Fitting a minibinder to a basic surface of a LexA DNA-binding domain protein

A surface rich in lysine and arginine poses a mixed chemical problem. Each of these side chains ends in a positive charge but reaches it through a flexible hydrocarbon stem, and a partner must make up for any water it strips away. Our target, a LexA repressor DNA-binding domain-containing protein from Bacillus infantis, presents such a site, built mostly from helices. The binder is a 72-residue miniprotein. None of the designs here has been made or assayed, so the structures and the effects on binding are all predictions.

Target sequence: MDYYYDEDRKTREEQVEEKEQAVLDAIEKLTERMSYSPSVGEITSACQSIKSKSTTHAYLKRLQRKGFIDWEPHSMRTIKIIKSSSAD

Starting binder: GPEEEEDFYPEEVAKGLRAFLRREGLTELAKLYAPENVTHATIVALIDKLDSEDLTYALDQAVNKGEAKRAQ

Predicted structure:
């Protein structure tokens, strides 16, 4: 079992979708705990598998494109959840 | 304050972004991503411009590769 090196066994799409899901889950958890929208930095810190804010930004843009969130990328704390992860 | 504009793996990210952009035929754009030009702001601008799943994947792989090298 090689779970430290699993990225070679999954398709590119599956790997991206897993991290999108992790980001969405972090947004939901942080928003409920804090009662306001998390920053990109706070989301990055909550996601063990994401090591830079630039990467988090990419996943947020993808979540917005897929209709899970809306946000203003250049303004802090503007993320709105449109479809929660449990609504799948 | 405002969001930090640092990236932790500029050499690996620059390498990955340049390879991605060249594969997409954007060779002149690729020249802009030397390691000294890889910042949160420049990467965000690229993400916003291209809106590409393949870019997201390339960025993530480059960051992971930088992390693996740091952990050696």
């Amino acid at each position: 079992m090689d779970y430290y090196y699993d990225e070679d066994r999954k398709t590119r799409e599956e790997q991206v979708e897993e991290k999108e899901q992790a980001v969405l889950d972090a947004i939901e958890k942080l928003t409920e705990r804090m009662s306001y929208s998390p920053s990109v930095g706070e989301i990055t810190s909550a996601c063990q598998s994401i090591k830079s804010k630039s990467t988090t930004h990419a996943y947020l843009k993808r979540l917005q494109r897929k209709g899970f969130i809306d946000w203003e990328p250049h303004s802090m704390r503007t993320i709105k959840i449109i479809k929660s992860s449990s609504a799948d | 304050g405002p969001e930090e504009e640092e990236d932790f793996y500029p050499e690996e990210v620059a390498k990955g972004l340049r390879a991605f952009l060249r594969r997409e035929g954007l060779t002149e754009l690729a020249k802009l991503y030397a390691p000294e030009n890889v910042t949160h702001a420049t990467i965000v601008a690229l993400i916003d411009k291209l809106d590409s799943e393949d870019l997201t994947y390339a960025l993530d792989q480059a960051v992971n590769k930088g992390e693996a090298k740091r952990a050696q």

The binder engages mainly through its third and fourth helices. Helix 3 lies against target Ser54, His57 and Ala58, while helix 4 spans a surface that includes target Arg12, Val16, Lys19 and Arg62. Every substitution is in the binder. Each mutant is built from and compared with the working design, meaning the best one so far.

With E3D+V63F, predicted affinity is essentially unchanged, and the starting design stays. Binder Glu3 is a loop residue with no lasting target contact, and Val63 in helix 4 rests against target Lys51. The mutant cannot be placed reliably on the target, so contacts do not explain the tie.

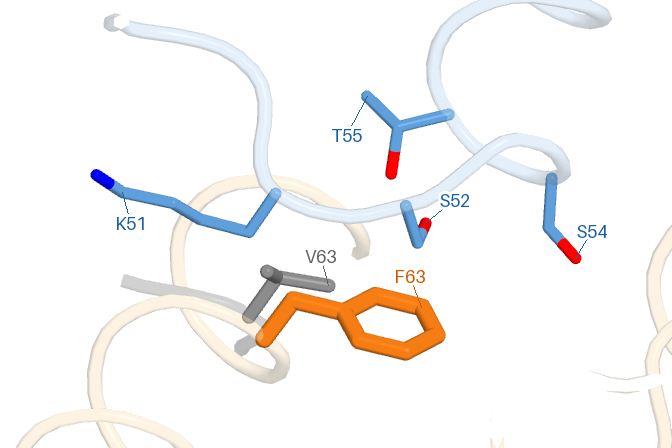
V63F near target Lys51, Ser52, Ser54 and Thr55, with the old side chain gray, the new one orange and target residues blue. Throughout, dashed lines are the polar contacts of just the one model drawn; some don't hold up in repeat predictions, and the text doesn't count them.

E53S+L59R ranks lower and is dropped. In helix 4, binder Glu53 forms a salt bridge with target Arg62, and binder Leu59 lies against target Ser54 and Thr55. The mutant's binding geometry is uncertain. Shortening residue 53 could cost contact, and arginine brings positive charge to a basic site, but the effects cannot be separated.

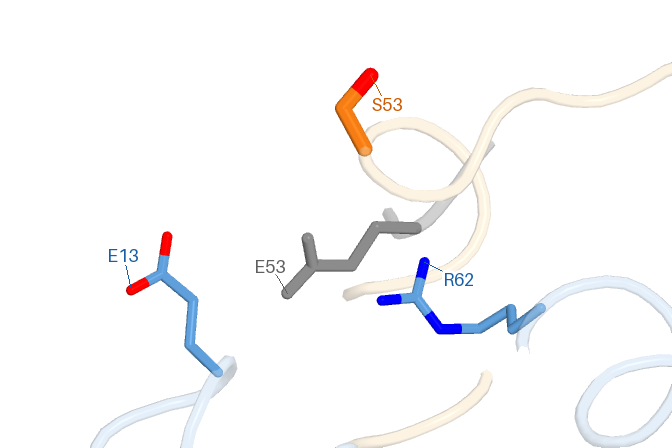
E53S superimposed on the earlier design's pose, with target Glu13 and Arg62.

N64D is expected to enhance affinity and becomes the working design. Binder Asn64, in helix 4, only grazes target Lys19 and Ser49, whereas the similarly sized aspartate forms a salt bridge with that lysine. Elsewhere, binder Glu53 gains a bridge to target Arg65, and binder Arg23 no longer sits close to target Arg12. Better charge pairing across this version of the interface may account for the gain.

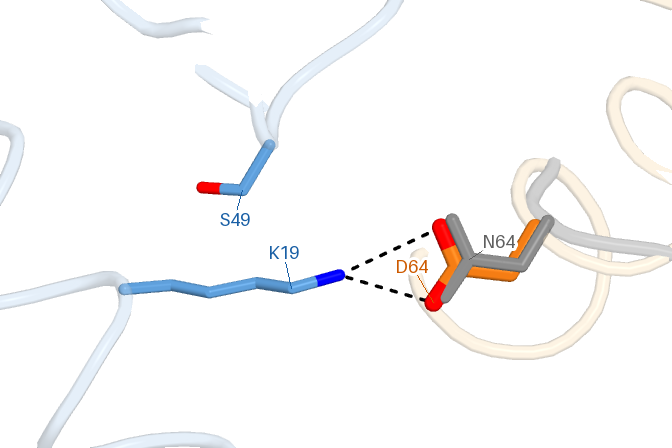
N64D with target Lys19 and Ser49.

Predicted affinity rises with E53I, which is kept. The glutamate bridges target Arg62 and Arg65, while isoleucine instead nestles against target Glu13, Val16 and Arg62. Binder Asp51 gains contact with target Arg65, and binder Asp64 loses its bridge. A valine and the stems of charged residues can together form a nonpolar patch, which plausibly suits isoleucine well enough to outweigh the lost ion pairs.

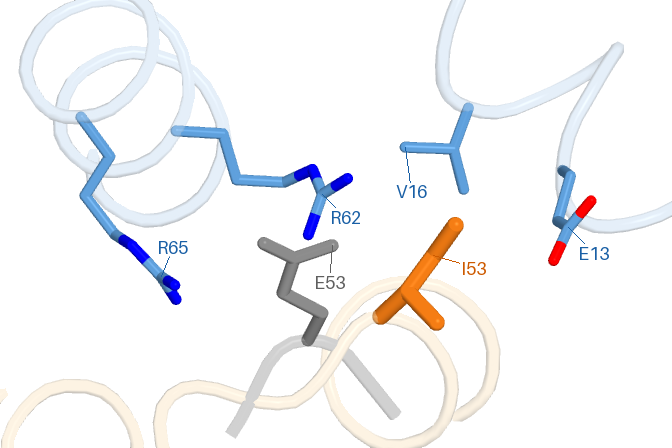
E53I among target Glu13, Val16, Arg62 and Arg65.

L59N underperforms badly in silico and is discarded. Binder Leu59 rests on target Ser54, and no dependable complex emerges with asparagine. A small polar amide probably cannot replace leucine's packing, and it is also less favorable in a helix.

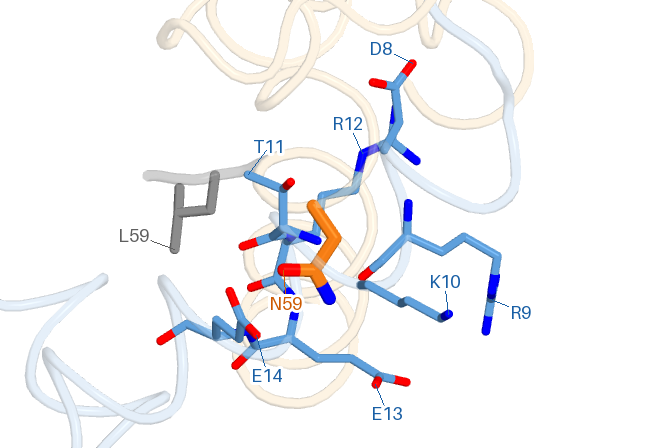
L59N overlaid on the earlier design's pose, with target residues Asp8 through Glu14.

S52Q ranks far lower and is not kept. Binder Ser52, in the loop before helix 4, only brushes target Arg62, and the mutant's placement is unresolved. So light a contact does not explain so large a loss.

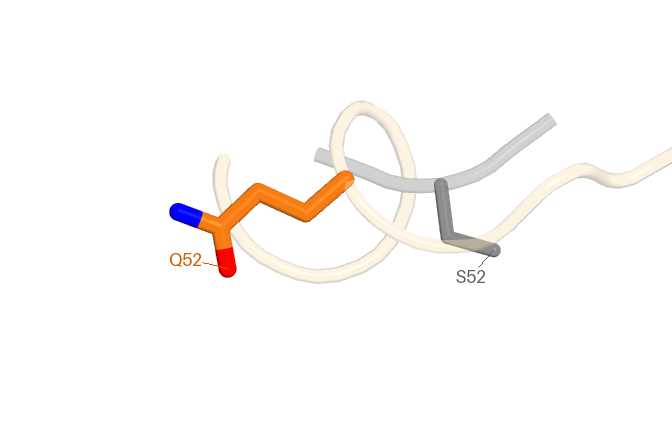
S52Q on the earlier design's pose, with no target residue near enough to draw.

D51E+Y57F is expected to reduce affinity, so the working design stands. Binder loop residue 51 keeps its salt bridge to target Arg65 but no longer packs against it. In helix 4, the ring at 57 loses its hydroxyl and trades contact with target Val16 for Gln15 while staying on Arg12. Either change in fit could be responsible.

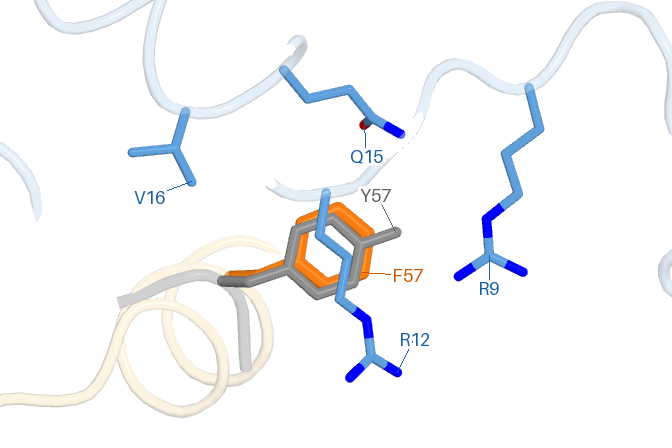
Y57F beside target Arg9, Arg12, Gln15 and Val16.

With Y9D+I47L, predicted affinity rises sharply, and both substitutions carry forward. Binder Tyr9, in a loop, skims target Lys51, and its replacement has no persistent partner. In helix 3, Ile47 touches target His57 and Ala58, whereas leucine touches Ala58 and Lys61. The bridge from binder Asp64 to target Lys19 also returns. Leucine's shape may fit better, and added negative charge may suit the basic surface, but neither substitution is tested alone.

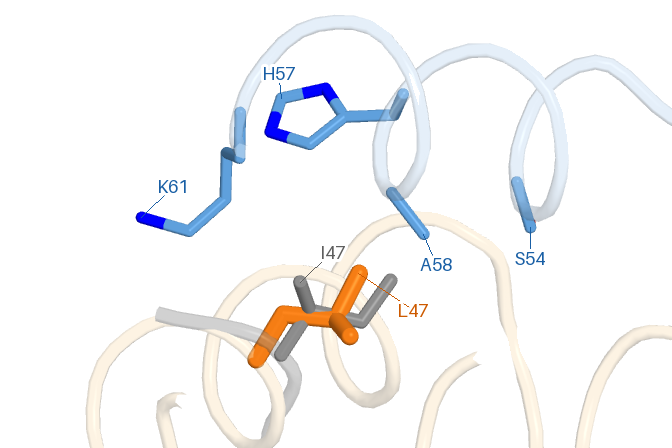
I47L with target Ser54, His57, Ala58 and Lys61.

I43Q+Y57Q ranks far below the working design and is set aside. Binder Ile43, in helix 3, covers target Ser54, and binder Tyr57 spreads over target Arg12, Gln15 and Val16. The mutant has no well-defined binding mode. Replacing these packing groups with flexible amides probably removes useful surface at one or both positions.

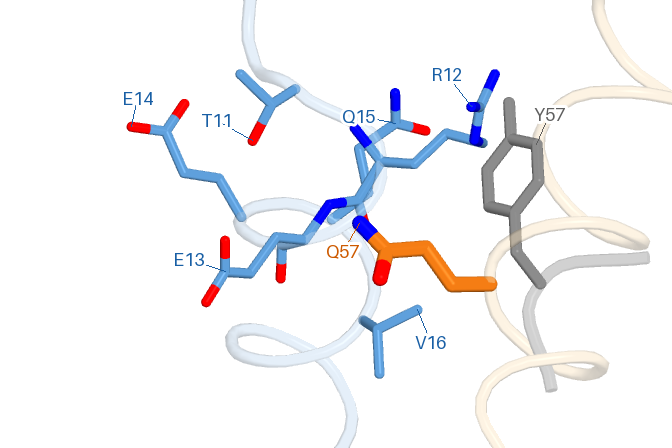
Y57Q superimposed on the earlier design's pose, with target residues Thr11 through Val16.

Predicted affinity falls steeply for D7P+L59Q, which is rejected. Binder loop residue Asp7 touches target Ser52 and hydrogen-bonds to the backbone of target Lys53, a bond that proline's side chain cannot make. Binder Leu59 meets target Ser54. The new contacts are uncertain, but the result is consistent with a preference for a nonpolar residue at 59, and proline may add its own cost.

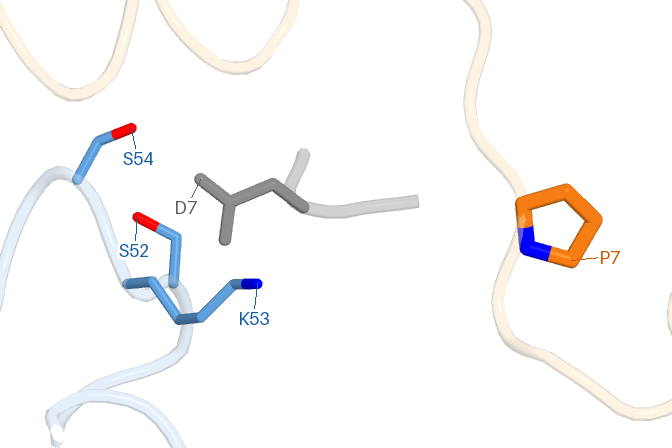
D7P overlaid on the earlier design's pose, with target Ser52, Lys53 and Ser54.

F8M+V44I is expected to reduce affinity greatly and is not adopted. Binder Phe8, in a loop, lightly touches target Ser52 and Ser54, while Val44 in helix 3 lies against target His57. Both substitutions preserve hydrophobic character, and without a trustworthy model of the complex the loss remains unexplained.

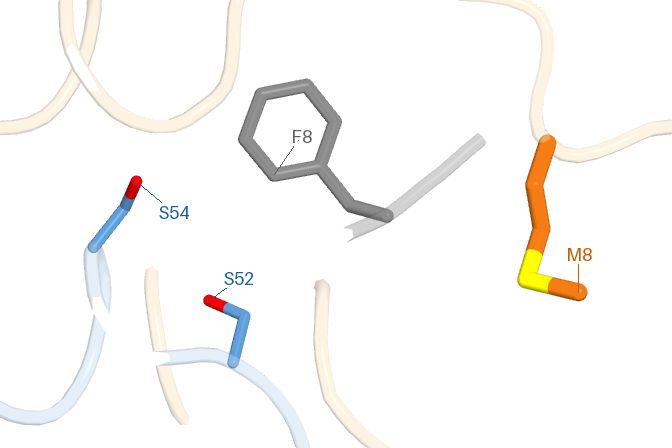
F8M on the earlier design's pose, with target Ser52 and Ser54.

D54E+Y57A underperforms by a wide margin in silico and is dropped. Binder Asp54, in helix 4, forms a salt bridge with target Arg12, but the longer glutamate hardly engages it. Alanine at 57 retains contact with that arginine while losing target Gln15 and Val16. Both losses may matter. Notice that conserving a charge need not conserve its salt bridge.

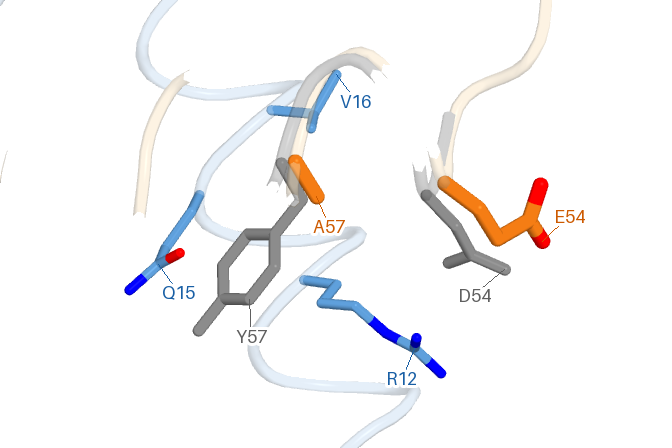
D54E+Y57A with target Arg12, Gln15 and Val16.

V44I+L50V ranks higher and becomes the working design. Binder residue 44 still lies against target His57, now with an extra carbon, and loop residue 50 makes no sustained target contact before or after. Fuller packing on the histidine is plausible, as is an effect of Val50 within the binder. Since Ile44 is acceptable here, F8M becomes the likelier cause of the earlier loss.

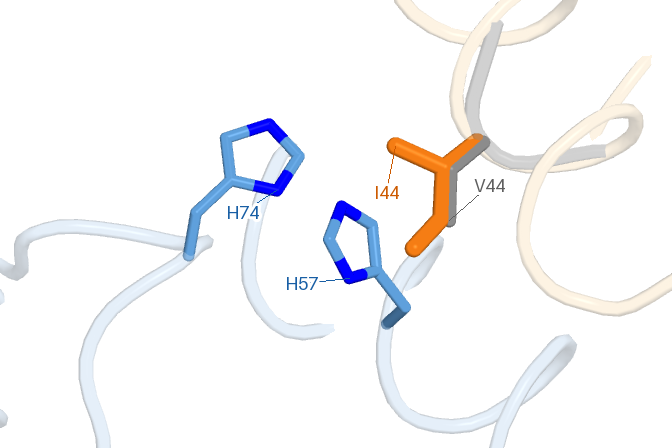
V44I near target His57 and His74.

With I53Q+D60Q, predicted affinity falls sharply, and neither substitution is kept. Binder Gln53 touches the same residues as isoleucine, though with a more polar group. In helix 4, Gln60 preserves the hydrogen bond to target Tyr59 but loses aspartate's salt bridge to target Lys19 and its packing on target Thr55 and Tyr59. Binder Asp64 loses its bridge too. Leaving the lysine without these acidic partners is a likely cost, although position 53 may contribute.

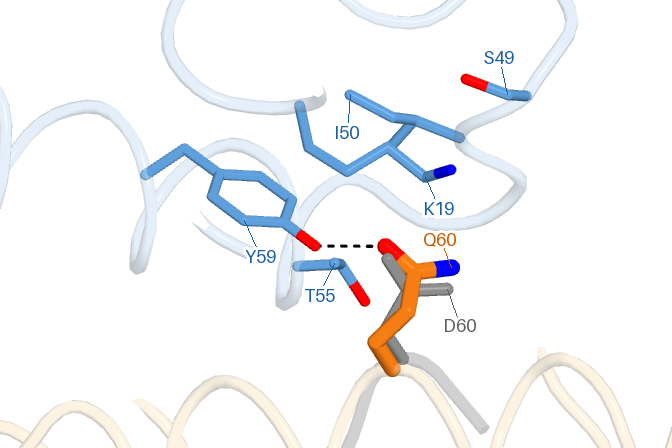
D60Q with target Lys19, Ser49, Ile50, Thr55 and Tyr59.

D64N ranks about level with the working design, so Asp64 stays. This reversion exchanges the bridge to target Lys19 for glancing contacts with target Lys19, Ser49 and Lys51. The bridge appears dispensable here, a reminder that a substitution's value can depend on the sequence around it.

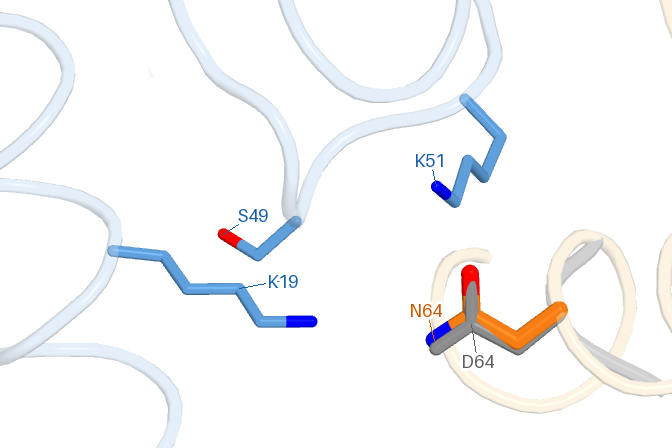
D64N beside target Lys19, Ser49 and Lys51.

F8W underperforms in silico and is discarded. Binder Phe8 now rests on target Ser52, and tryptophan reaches target Ser54 as well. Binder Glu3 and Glu6 gain hydrogen bonds to the target, but binder Asp7 loses its hold on target Ser52 and Lys53. The larger ring seems to rearrange the loop, and the new contacts apparently fail to repay the lost ones.

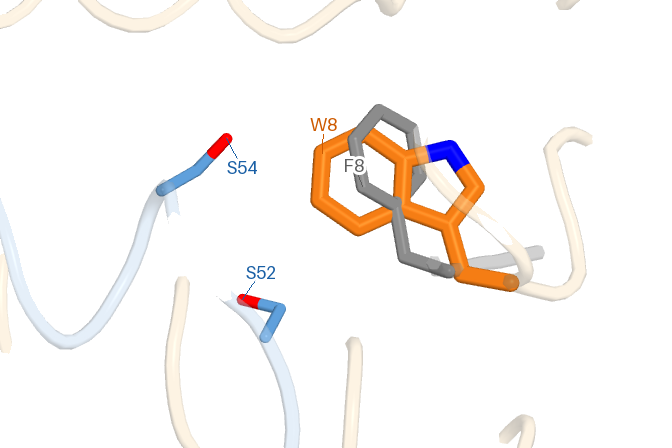
F8W with target Ser52 and Ser54.

Y57R is expected to reduce affinity severely, so tyrosine remains. Like tyrosine, the arginine contacts target Arg12 and Val16, and it forms a hydrogen bond to target Gln15. However, it places a positive charge beside target Arg12, and binder Thr56 loses contact with target Ala58. Repulsion and the loss of a broad aromatic face probably outweigh the new bond.

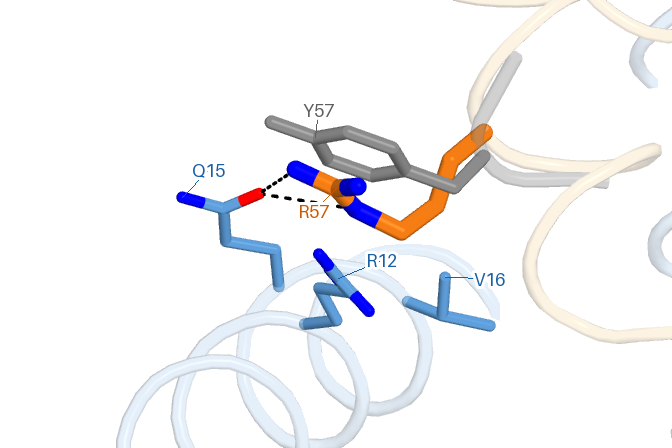
Y57R next to target Arg12, Gln15 and Val16.

L47F ranks lower and is not kept. Phenylalanine meets target Ala58 and Lys61 just as leucine does. Binder Leu59 gains contact with target Ser54, while binder Thr56 comes off target Ala58. The ring may be too bulky to share that alanine with its neighbor.

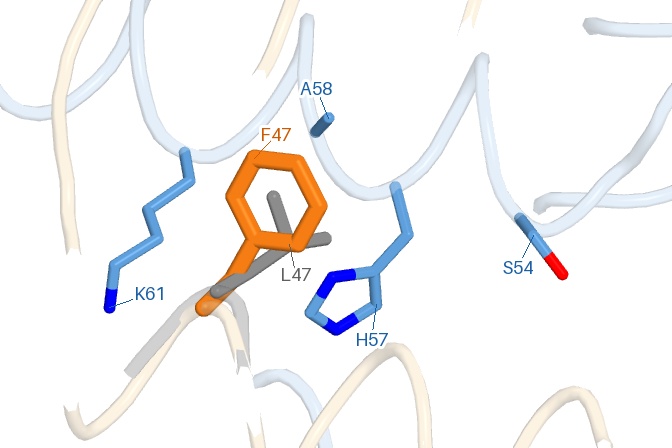
L47F among target Ser54, His57, Ala58 and Lys61.

The best design overall carries Y9D+V44I+I47L+L50V+E53I+N64D. It ranks far above the start in predicted affinity, and its interface is modelled with confidence.

Final binder: GPEEEEDFDPEEVAKGLRAFLRREGLTELAKLYAPENVTHATIIALLDKVDSIDLTYALDQAVDKGEAKRAQ

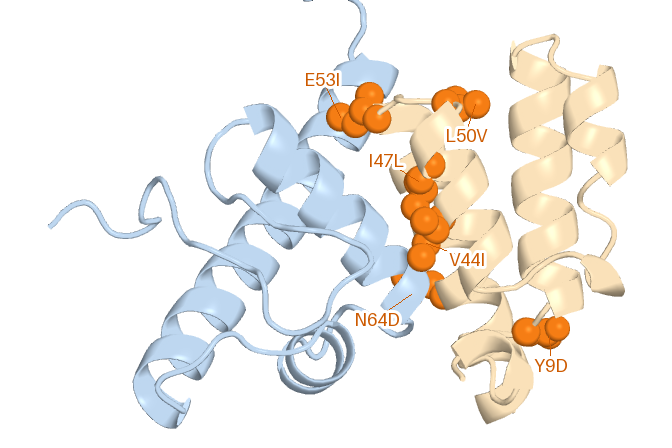
The whole final complex, with the target pale blue, the binder pale orange and side chains that differ from the start as orange spheres.

For this target, the predictions favor well-placed acids alongside closely fitted nonpolar side chains. Binder Asp51, Asp54 and Asp60 pair with target Arg65, Arg12 and Lys19, respectively, while an acid at binder position 64 appears optional in the final setting. Position 53 does better with isoleucine than glutamate against target Glu13, Val16 and Arg62, and position 57 favors tyrosine across target Arg12, Gln15 and Val16. On binder helix 3, the favored set is aliphatic, with Ile43, Ile44 and Leu47 lying along target Ser54, His57, Ala58 and Lys61, though most of that evidence comes from paired substitutions.

The predictions also favor retaining binder Leu59, Ser52 and the loop pair Asp7 and Phe8. They argue against positive charge beside target Arg12, polar replacements at binder position 59, larger aromatic groups at binder positions 8 and 47, and, more tentatively, leaving target Lys19 without an acidic partner.